Minibinder edits against a spotted fever group folate synthesis bifunctional protein

Target sequence, possibly a single domain of the protein: MVKNNLDDYTLRLIADYNCKIITMHSLTVPPQKQKCLDFDKSPLASLNIWTEQEITKLEKCGFDRKNIILDPGIGFGKSVYQNLYILQHTKEFKNLGCEILVGHSRKSYISAFYNSKASERDLETIAISKYLMKNVVDYLRVHNVIEHQRFFVADHMIKYV

Starting binder, 63 residues: MSKLRLIIDDDEELTEEERAKRKEEMIETIKKEGKEKEFVVGLSGDDFELVPDKEIITKIYKD

Structure prediction before any mutation:
């Protein structure tokens, strides 16, 4: 399957209007089920190589770093271990001057803990979202936004004295 | 105040023709409104999208 990538003209247009841009890491395009990051490096080392390349590319198109949103691509070319390791260490990307997005919702790594289909994974998704909130993520891409809102309102209110 | 934003993931799959049409619509929207509104453009594997402010929930407080 041929993936749509934005051409240089379109990227420069988006940058000229000061739009924010989300860029996501995927080991292959399209994703291949049996392939994952190199086991000889930590998952963060592999992603740091990618972030440097992406930031440089987007800066040359005219983007300020404050308008770049980095997405490590949970479920896109990572093993269960590699996905969990990345989720645990999202704050490691904060010092790049970019914002951080995580799209962990309903992904198949959850089935390693409890055999479930995607529609049944919202409980685990919200638990991980709470953990990510403590790790200074700026955006969460999730399916059940309403349940997230309800959860986080309750989580905030119980702490409010 | 720190902000956490939620973006809807709808699992939509598009044909190449639908993607090309959405790219044109995105470009036109940015040209018409981009000086007045903040837009987020996503590159998410084989997708891109224009994320309007109303789909971003901004009032989840962090301690």
């Amino acid at each position: 399957m041929v993936k749509n990538n934005l051409d240089d003209y379109t990227l420069r247009l988006i940058a000229d209007y000061n739009c924010k841009i989300i860029t996501m890491h995927s080991l292959t395009v399209p994703p291949q089920k049996q392939k994952c990051l190199d086991f000889d490096k930590s998952p963060l080392a592999s992603l740091n190589i990618w972030t440097e390349q992406e930031i440089t590319k987007l800066e040359k198109c005219g983007f300020d770093r404050k308008n770049i949103i980095l997405d490590p691509g949970i479920g896109f070319g990572k093993s269960v271990y590699q996905n969990l390791y990345i989720l645990q260490h999202t704050k490691e990307f904060k010092n790049l001057g970019c914002e951080i997005l995580v799209g962990h919702s309903r992904k198949s790594y959850i089935s390693a803990f409890y055999n479930s289909k995607a529609s049944e994974r919202d409980l685990e998704t919200i638990a991980i979202s709470k953990y990510l909130m403590k790790n200074v993520v700026d955006y969460l891409r999730v399916h059940n936004v309403i349940e997230h809102q309800r959860f986080f309102v309750a989580d905030h209110m119980i702490k409010y004295v | 105040m720190s902000k956490l934003r939620l973006i809807i993931d709808d699992d939509e799959e598009l044909t190449e023709e639908e993607r090309a049409k959405r790219k044109e619509e995105m470009i036109e929207t940015i040209k018409k409104e981009g000086k007045e509104k903040e837009f987020v453009v996503g590159l998410s594997g084989d997708d891109f999208e224009l994320v309007p402010d109303k789909e971003i929930i901004t009032k989840i407080y962090k301690d």

The site combined exposed strands with neighboring helices. Binder strand 1 made backbone hydrogen bonds with target Asp138, Leu140 and Val142, and strand 2 paired with target Lys20 and Ile22. The binder's helix lay along target Thr10, Leu13 and Tyr17, while strand 4 reached a second target helix at Val145, Gln149 and His156. All structures and binding changes were computer predictions, with nothing measured at the bench. Each variant was made from the parent sequence, the best design at that point.

1. Ser44→Ala was predicted to be neutral, and the parent sequence stood. On strand 2, the serine had only grazed target Met24. Alanine rested against it, and binder Leu43 picked up target Thr23. A methyl group suits a methionine neighbor, but this small addition to the packing brought no clear benefit.

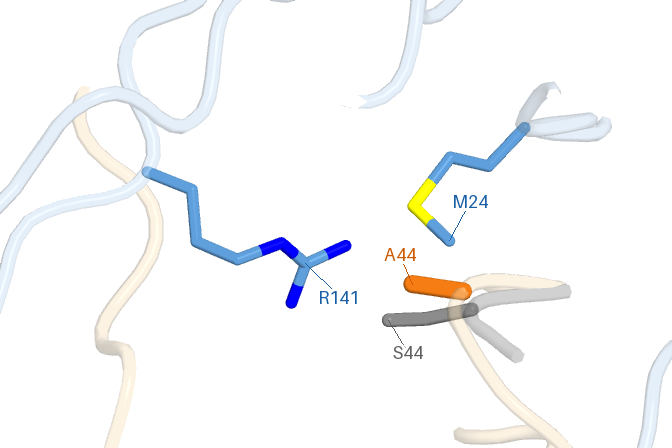
Ser44→Ala near target Met24 and Arg141, with the old side chain gray, the new one orange and target residues blue. Here and below, any dashes link polar atoms that lie close in one sampled model; the text goes by what most predictions agree on, which may be fewer bonds.

2. Gly34→Lys gave a predicted loss. The glycine sat in the binder helix, just within reach of target Tyr17, and the variant could not be placed reliably on the target. The position may need glycine's small size or backbone freedom, though no dependable structure was available to check this.

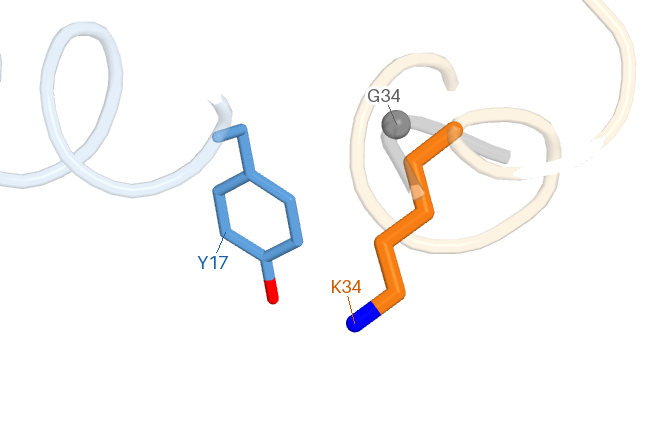
Gly34→Lys beside target Tyr17.

3. Leu6→Ala/Asp9→Asn/Ile27→Tyr was predicted to weaken binding. Leu6 on strand 1 had contacted target Leu140 and Val145, loop residue Asp9 had lain along target Arg141 to His143, and Ile27 in the helix had met target Thr10 and Leu13. No trustworthy binding mode emerged. Lost hydrophobic surface, lost charge or added bulk could each have been responsible.

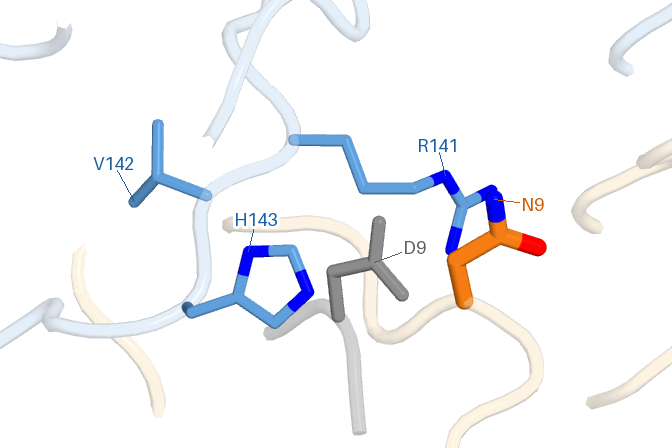
Asp9→Asn, overlaid on the parent's pose, with target Arg141, Val142 and His143.

4. Glu38→Met/Leu43→Phe/Ile56→Leu left predicted binding about level and was not kept. On strand 2, Leu43 had touched target Leu6 and Ile21 and paired with target Ile22; phenylalanine instead met target Asn4 and made a backbone hydrogen bond to target Arg141. Loop residue Met38 came within light contact of target Asn18 and Lys20, while position 56 on strand 4 lost a marginal contact with target Tyr139. These exchanges may have offset one another.

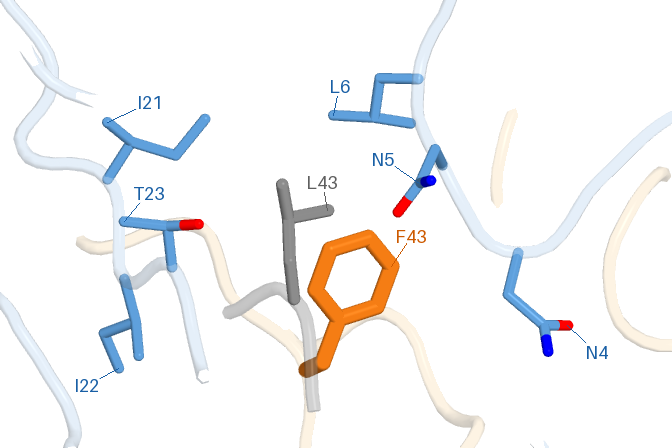
Leu43→Phe among target Asn4, Leu6, Ile21 and Ile22.

5. Ile7→Met/Tyr61→Ile was predicted to be neutral, so the parent sequence remained. Ile7 on strand 1 had lain against target Tyr139 and Arg141 and paired with target Leu140 and Val142, whereas methionine held no consistent contact. On strand 4, Ile61 only skimmed target His156, which tyrosine had rested on. New contacts from binder Glu38 and Phe39 around target Asn18 perhaps compensated.

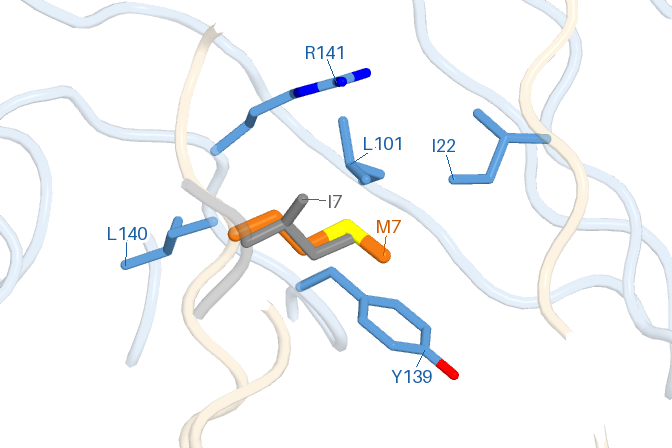
Ile7→Met near target Tyr139, Leu140 and Arg141.

6. Ile27→Gly/Phe39→Ala was predicted to be deleterious. The edits removed the helix side chain that met target Thr10 and Leu13, and the ring of a strand 2 residue whose backbone paired with target Lys20. The variant's placement was uncertain. Glycine tends to destabilize helices and alanine is a modest strand former, so either edit might have loosened the binder itself.

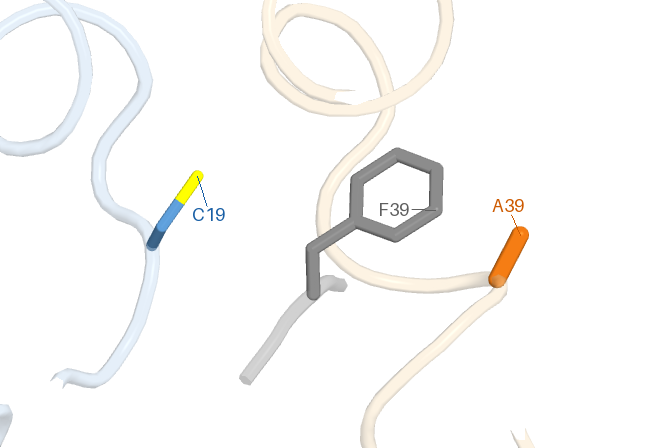
Phe39→Ala, superimposed on the parent's pose, beside target Cys19.

7. Lys59→Phe produced a large predicted gain and became the parent sequence. The lysine on strand 4 had made no lasting contact, whereas phenylalanine settled against target Phe152 and His156. Binder Leu4 also reached target Phe152, and the binder helix added hydrogen bonds to the backbone of target Asp16 and Asn18. Replacing a flexible, charged side chain with a ring probably completed a hydrophobic cluster on this aromatic face of the target helix.

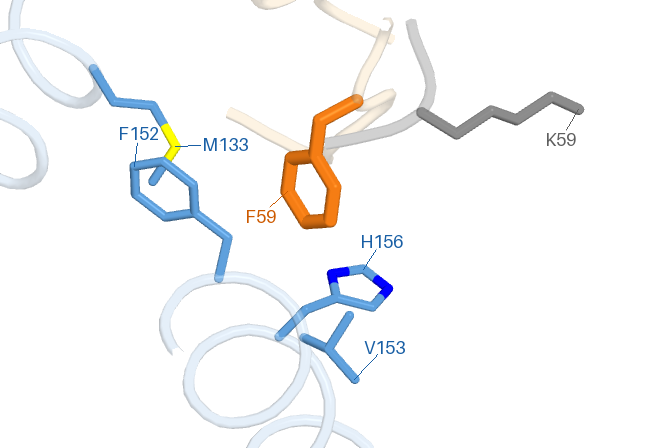
Lys59→Phe with target Met133, Phe152, Val153 and His156.

8. Ile7→Arg was predicted to weaken binding greatly. Isoleucine's contact with target Tyr139 and its backbone bonds to target Leu140 and Val142 gave way to a faint contact with target Phe76. The binder shifted, and its Leu4 left target Met133, Leu140 and Phe152. Since methionine had been tolerated here in variant 5, the likely problem was a positive charge near target Arg141.

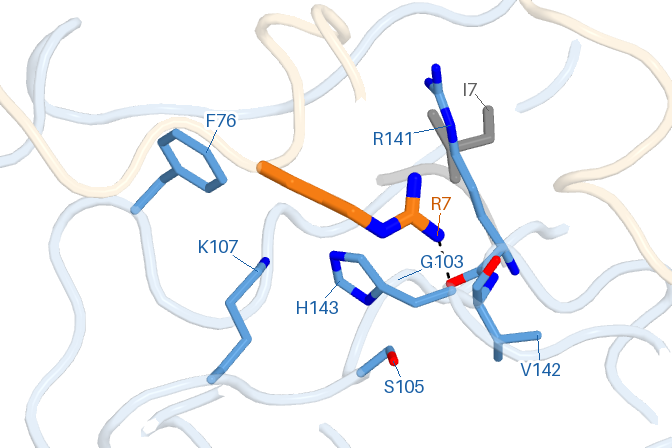
Ile7→Arg, with the old binder overlaid on the new pose, near target Phe76, Arg141 and His143.

9. Lys37→Pro brought a large predicted loss. This loop lysine had only brushed target Asn18, so its contacts did not explain the result, and the variant had no reliable pose. Proline restricts the backbone and may have distorted the turn leading into strand 2.

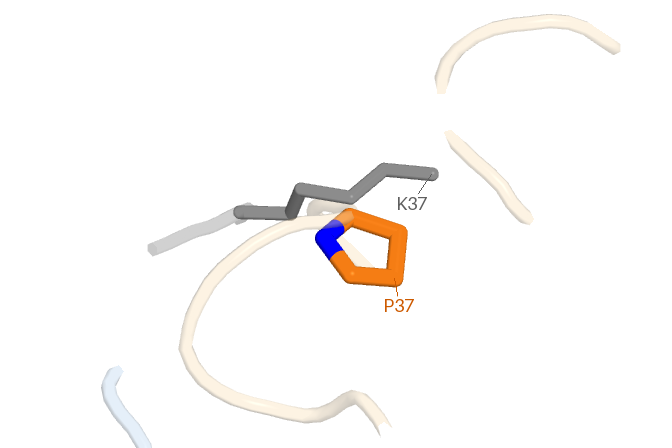
Lys37→Pro, with no target residue close enough to be drawn.

10. Leu6→Met/Asp11→Glu/Phe39→Leu was predicted to be beneficial, and all three edits were carried forward. On strand 1, Met6 exchanged target Leu140 for Val142, Val145 and His148. Loop residue 11 lost its hydrogen bond to target His143. On strand 2, Leu39 gained target Cys19 and kept the backbone pairing with target Lys20, though not with Asn18. A better hydrophobic fit at position 6 or 39 was plausible, but no edit was tested alone.

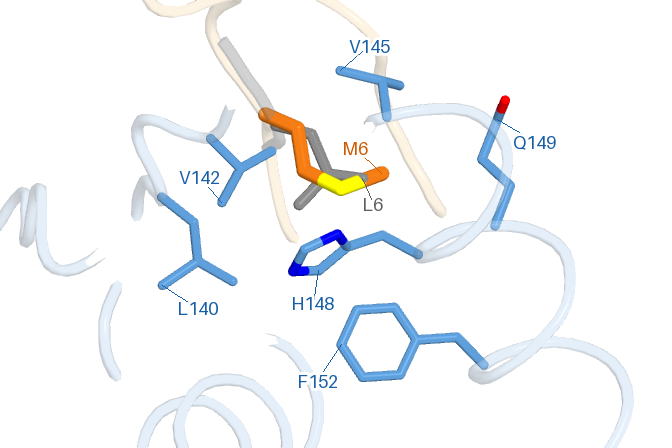
Leu6→Met among target Leu140, Val142, Val145 and His148.

11. Ile8→Val/Ser44→Glu was predicted to strengthen binding and became the parent sequence. Valine on strand 1, like isoleucine, lay at the edge of contact with target Val142 and Val145. The longer Glu44 rested on target Met24, which serine had only grazed. Binder Phe59 regained target His156, while binder Leu43 and Phe48 left target Leu6. This comparison alone could not apportion the gain.

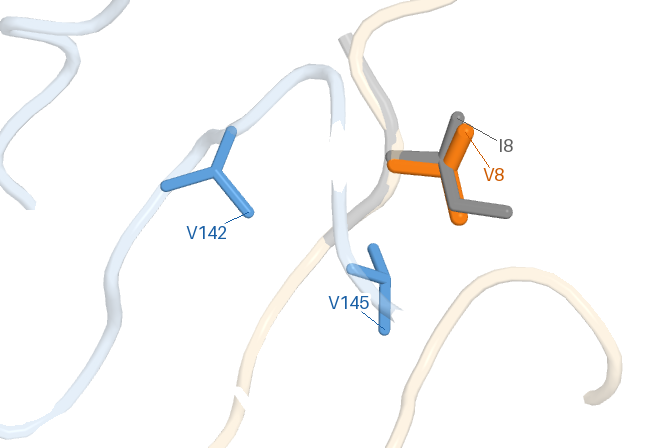
Ile8→Val beside target Val142 and Val145.

12. Leu39→Ile made little predicted difference and was not adopted. Both isomers touched target Cys19 and paired with the backbone of target Lys20, suggesting that this strand 2 position was indifferent to where the side chain branched.

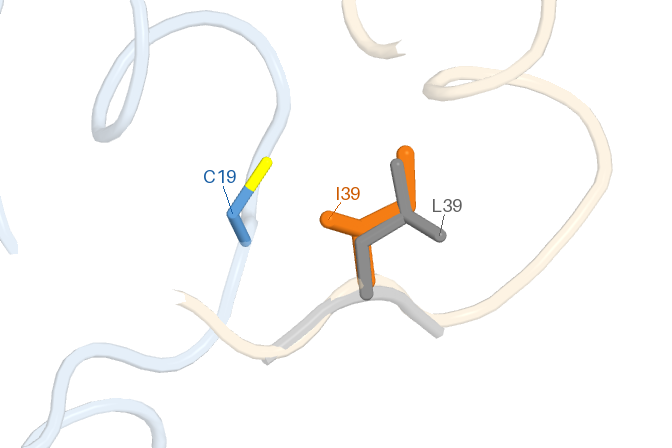
Leu39→Ile next to target Cys19.

13. Lys35→Asn gave a predicted loss. Both residues met target Tyr17 from the binder helix, but binder Lys23 lost target Thr10, and binder Phe48 lost target Asp7 and Leu11, despite new contacts elsewhere. Asparagine is shorter and less favorable in helices, and may have changed how the helix sat.

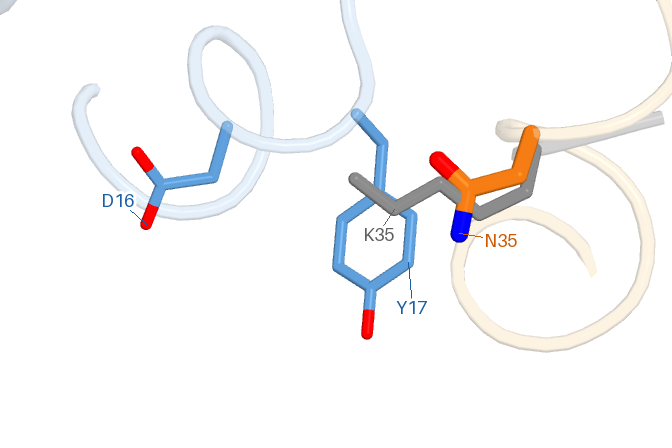
Lys35→Asn near target Asp16 and Tyr17.

14. Tyr61→Leu was predicted to be deleterious. Tyrosine had spanned target Met133 and His156; leucine met target Phe152 and His156 instead. Along the same stretch of binder, Ile57, Phe59 and Lys62 lost contacts with target Gln149, His156 and Tyr160, respectively. The ring probably helped seat strand 4 in this parent, although isoleucine had been tolerated in variant 5, before Phe59 was present.

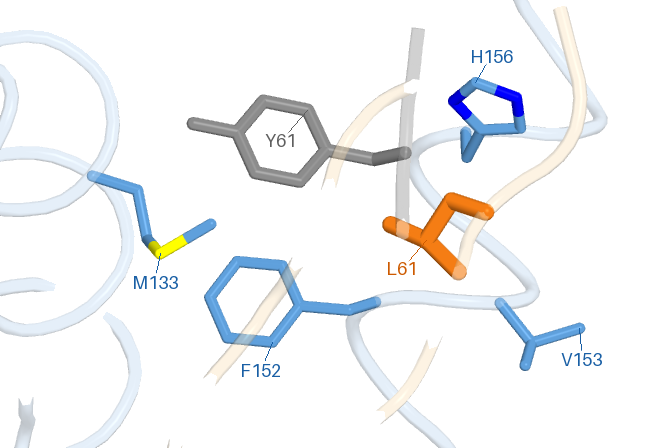
Tyr61→Leu with target Met133, Phe152 and His156.

15. Val8→Ile, reversing one edit of variant 11, was predicted to weaken binding. Isoleucine made fuller contact with target Val145, yet binder Lys23 lost its salt bridge to target Asp7 and its contact with target Thr10. This isolated a benefit of valine in the Glu44 background, perhaps because the smaller residue let the distant helix sit better.

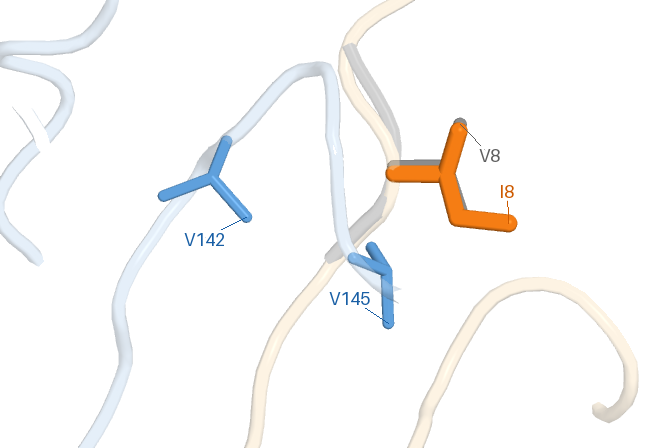
Val8→Ile beside target Val142 and Val145.

16. Lys35→Glu/Glu44→Asp resulted in a predicted loss. Glu35 still lay against target Tyr17, but brought negative charge near target Asp16. The shorter Asp44 no longer held contact with target Met24, and binder Lys62 lost its hydrogen bond to target Tyr160. Either repulsion or reduced reach could have contributed.

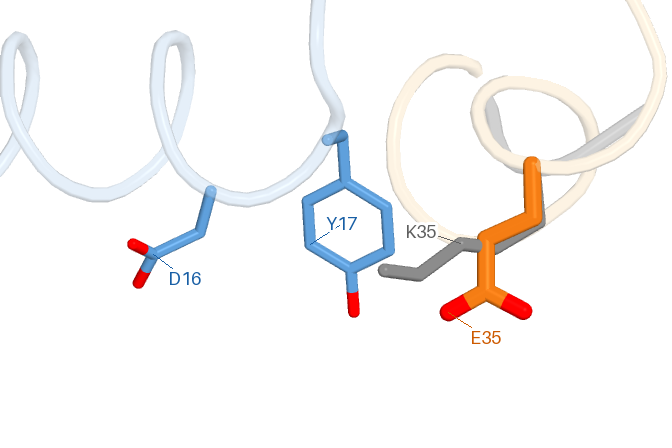
Lys35→Glu near target Asp16 and Tyr17.

17. Leu4→Phe/Ile30→Trp was predicted to be strongly deleterious. Phe4 on strand 1 kept leucine's partners, target Met133, Leu140 and Phe152. In the helix, Trp30 added target Leu13 and Ile14 to Tyr17 and Cys19, but binder Ile27 lost target Leu13 and binder Lys23 lost target Asp7 and Thr10. The added bulk may have wedged the helix away, though the two edits were not separated.

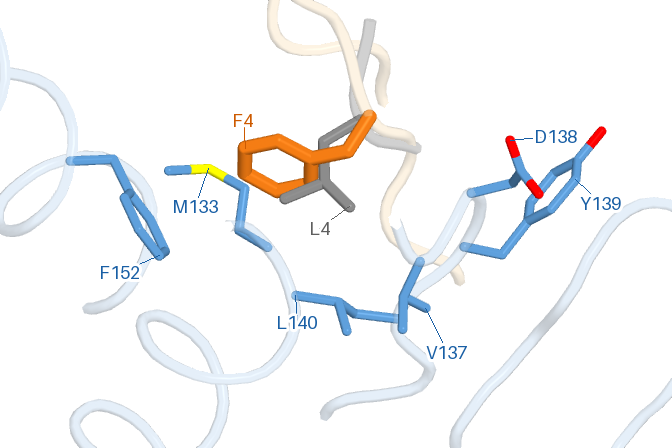
Leu4→Phe among target Met133, Leu140 and Phe152.

18. Val41→Leu was predicted to weaken binding. On strand 2, leucine kept valine's contact with target Ile14 and its backbone bonds to target Lys20 and Ile22, and added target Cys19 and Ile21. However, binder Leu43 lost target Ile21 and binder Phe48 lost target Asp7. The larger side chain seemed to gain contacts at its neighbors' expense, and leucine also favors strands less than valine does.

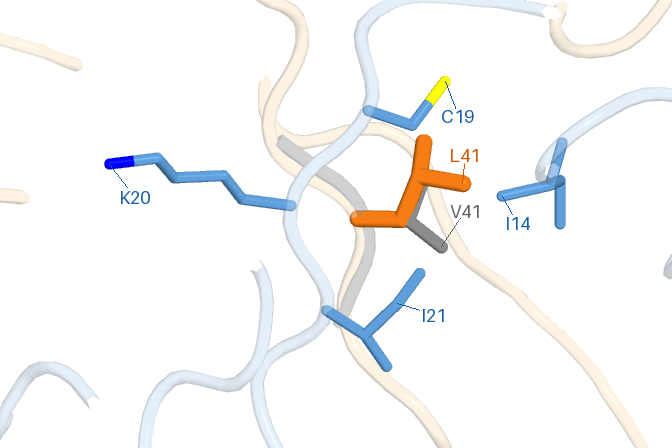
Val41→Leu with target Ile14, Cys19, Lys20 and Ile21.

The best design was variant 11, a large predicted gain over the start with a confidently modelled interface. It carried Leu6→Met/Ile8→Val/Asp11→Glu/Phe39→Leu/Ser44→Glu/Lys59→Phe.

Final sequence: MSKLRMIVDDEEELTEEERAKRKEEMIETIKKEGKEKELVVGLEGDDFELVPDKEIITFIYKD

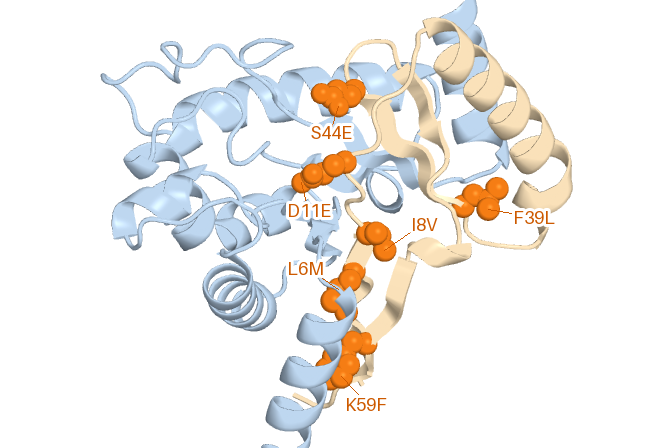
The final complex, with the target pale blue, the binder pale orange and side chains that differ from the start as orange spheres.

The predictions favored a binder that paired with both target strands: binder Arg5, Ile7 and Asp9 along target Asp138 to Val142, and binder Leu39, Val41 and Leu43 along target Lys20 to Ile22. The clearest addition was an aromatic ring at binder position 59 against target Phe152 and His156, supported by binder Tyr61 and Leu4 on target Met133. Elsewhere on the binder, they favored moderate nonpolar side chains: valine at 8 and 41, isoleucine at 7, and leucine or isoleucine at 39. Binder Met6 and Glu44 belonged to beneficial combinations, without individual proof. The favored helix kept Lys23 by target Asp7, Ile27 on target Leu13, and Ile30 and Lys35 on target Tyr17.

The predictions disfavored arginine at binder position 7, lysine in place of Gly34, asparagine at 35, proline at 37, leucine at 61, and large rings introduced together at 4 and 30. Extra local contact was a poor guide to predicted binding, since larger side chains at already occupied positions repeatedly came with lost contacts elsewhere.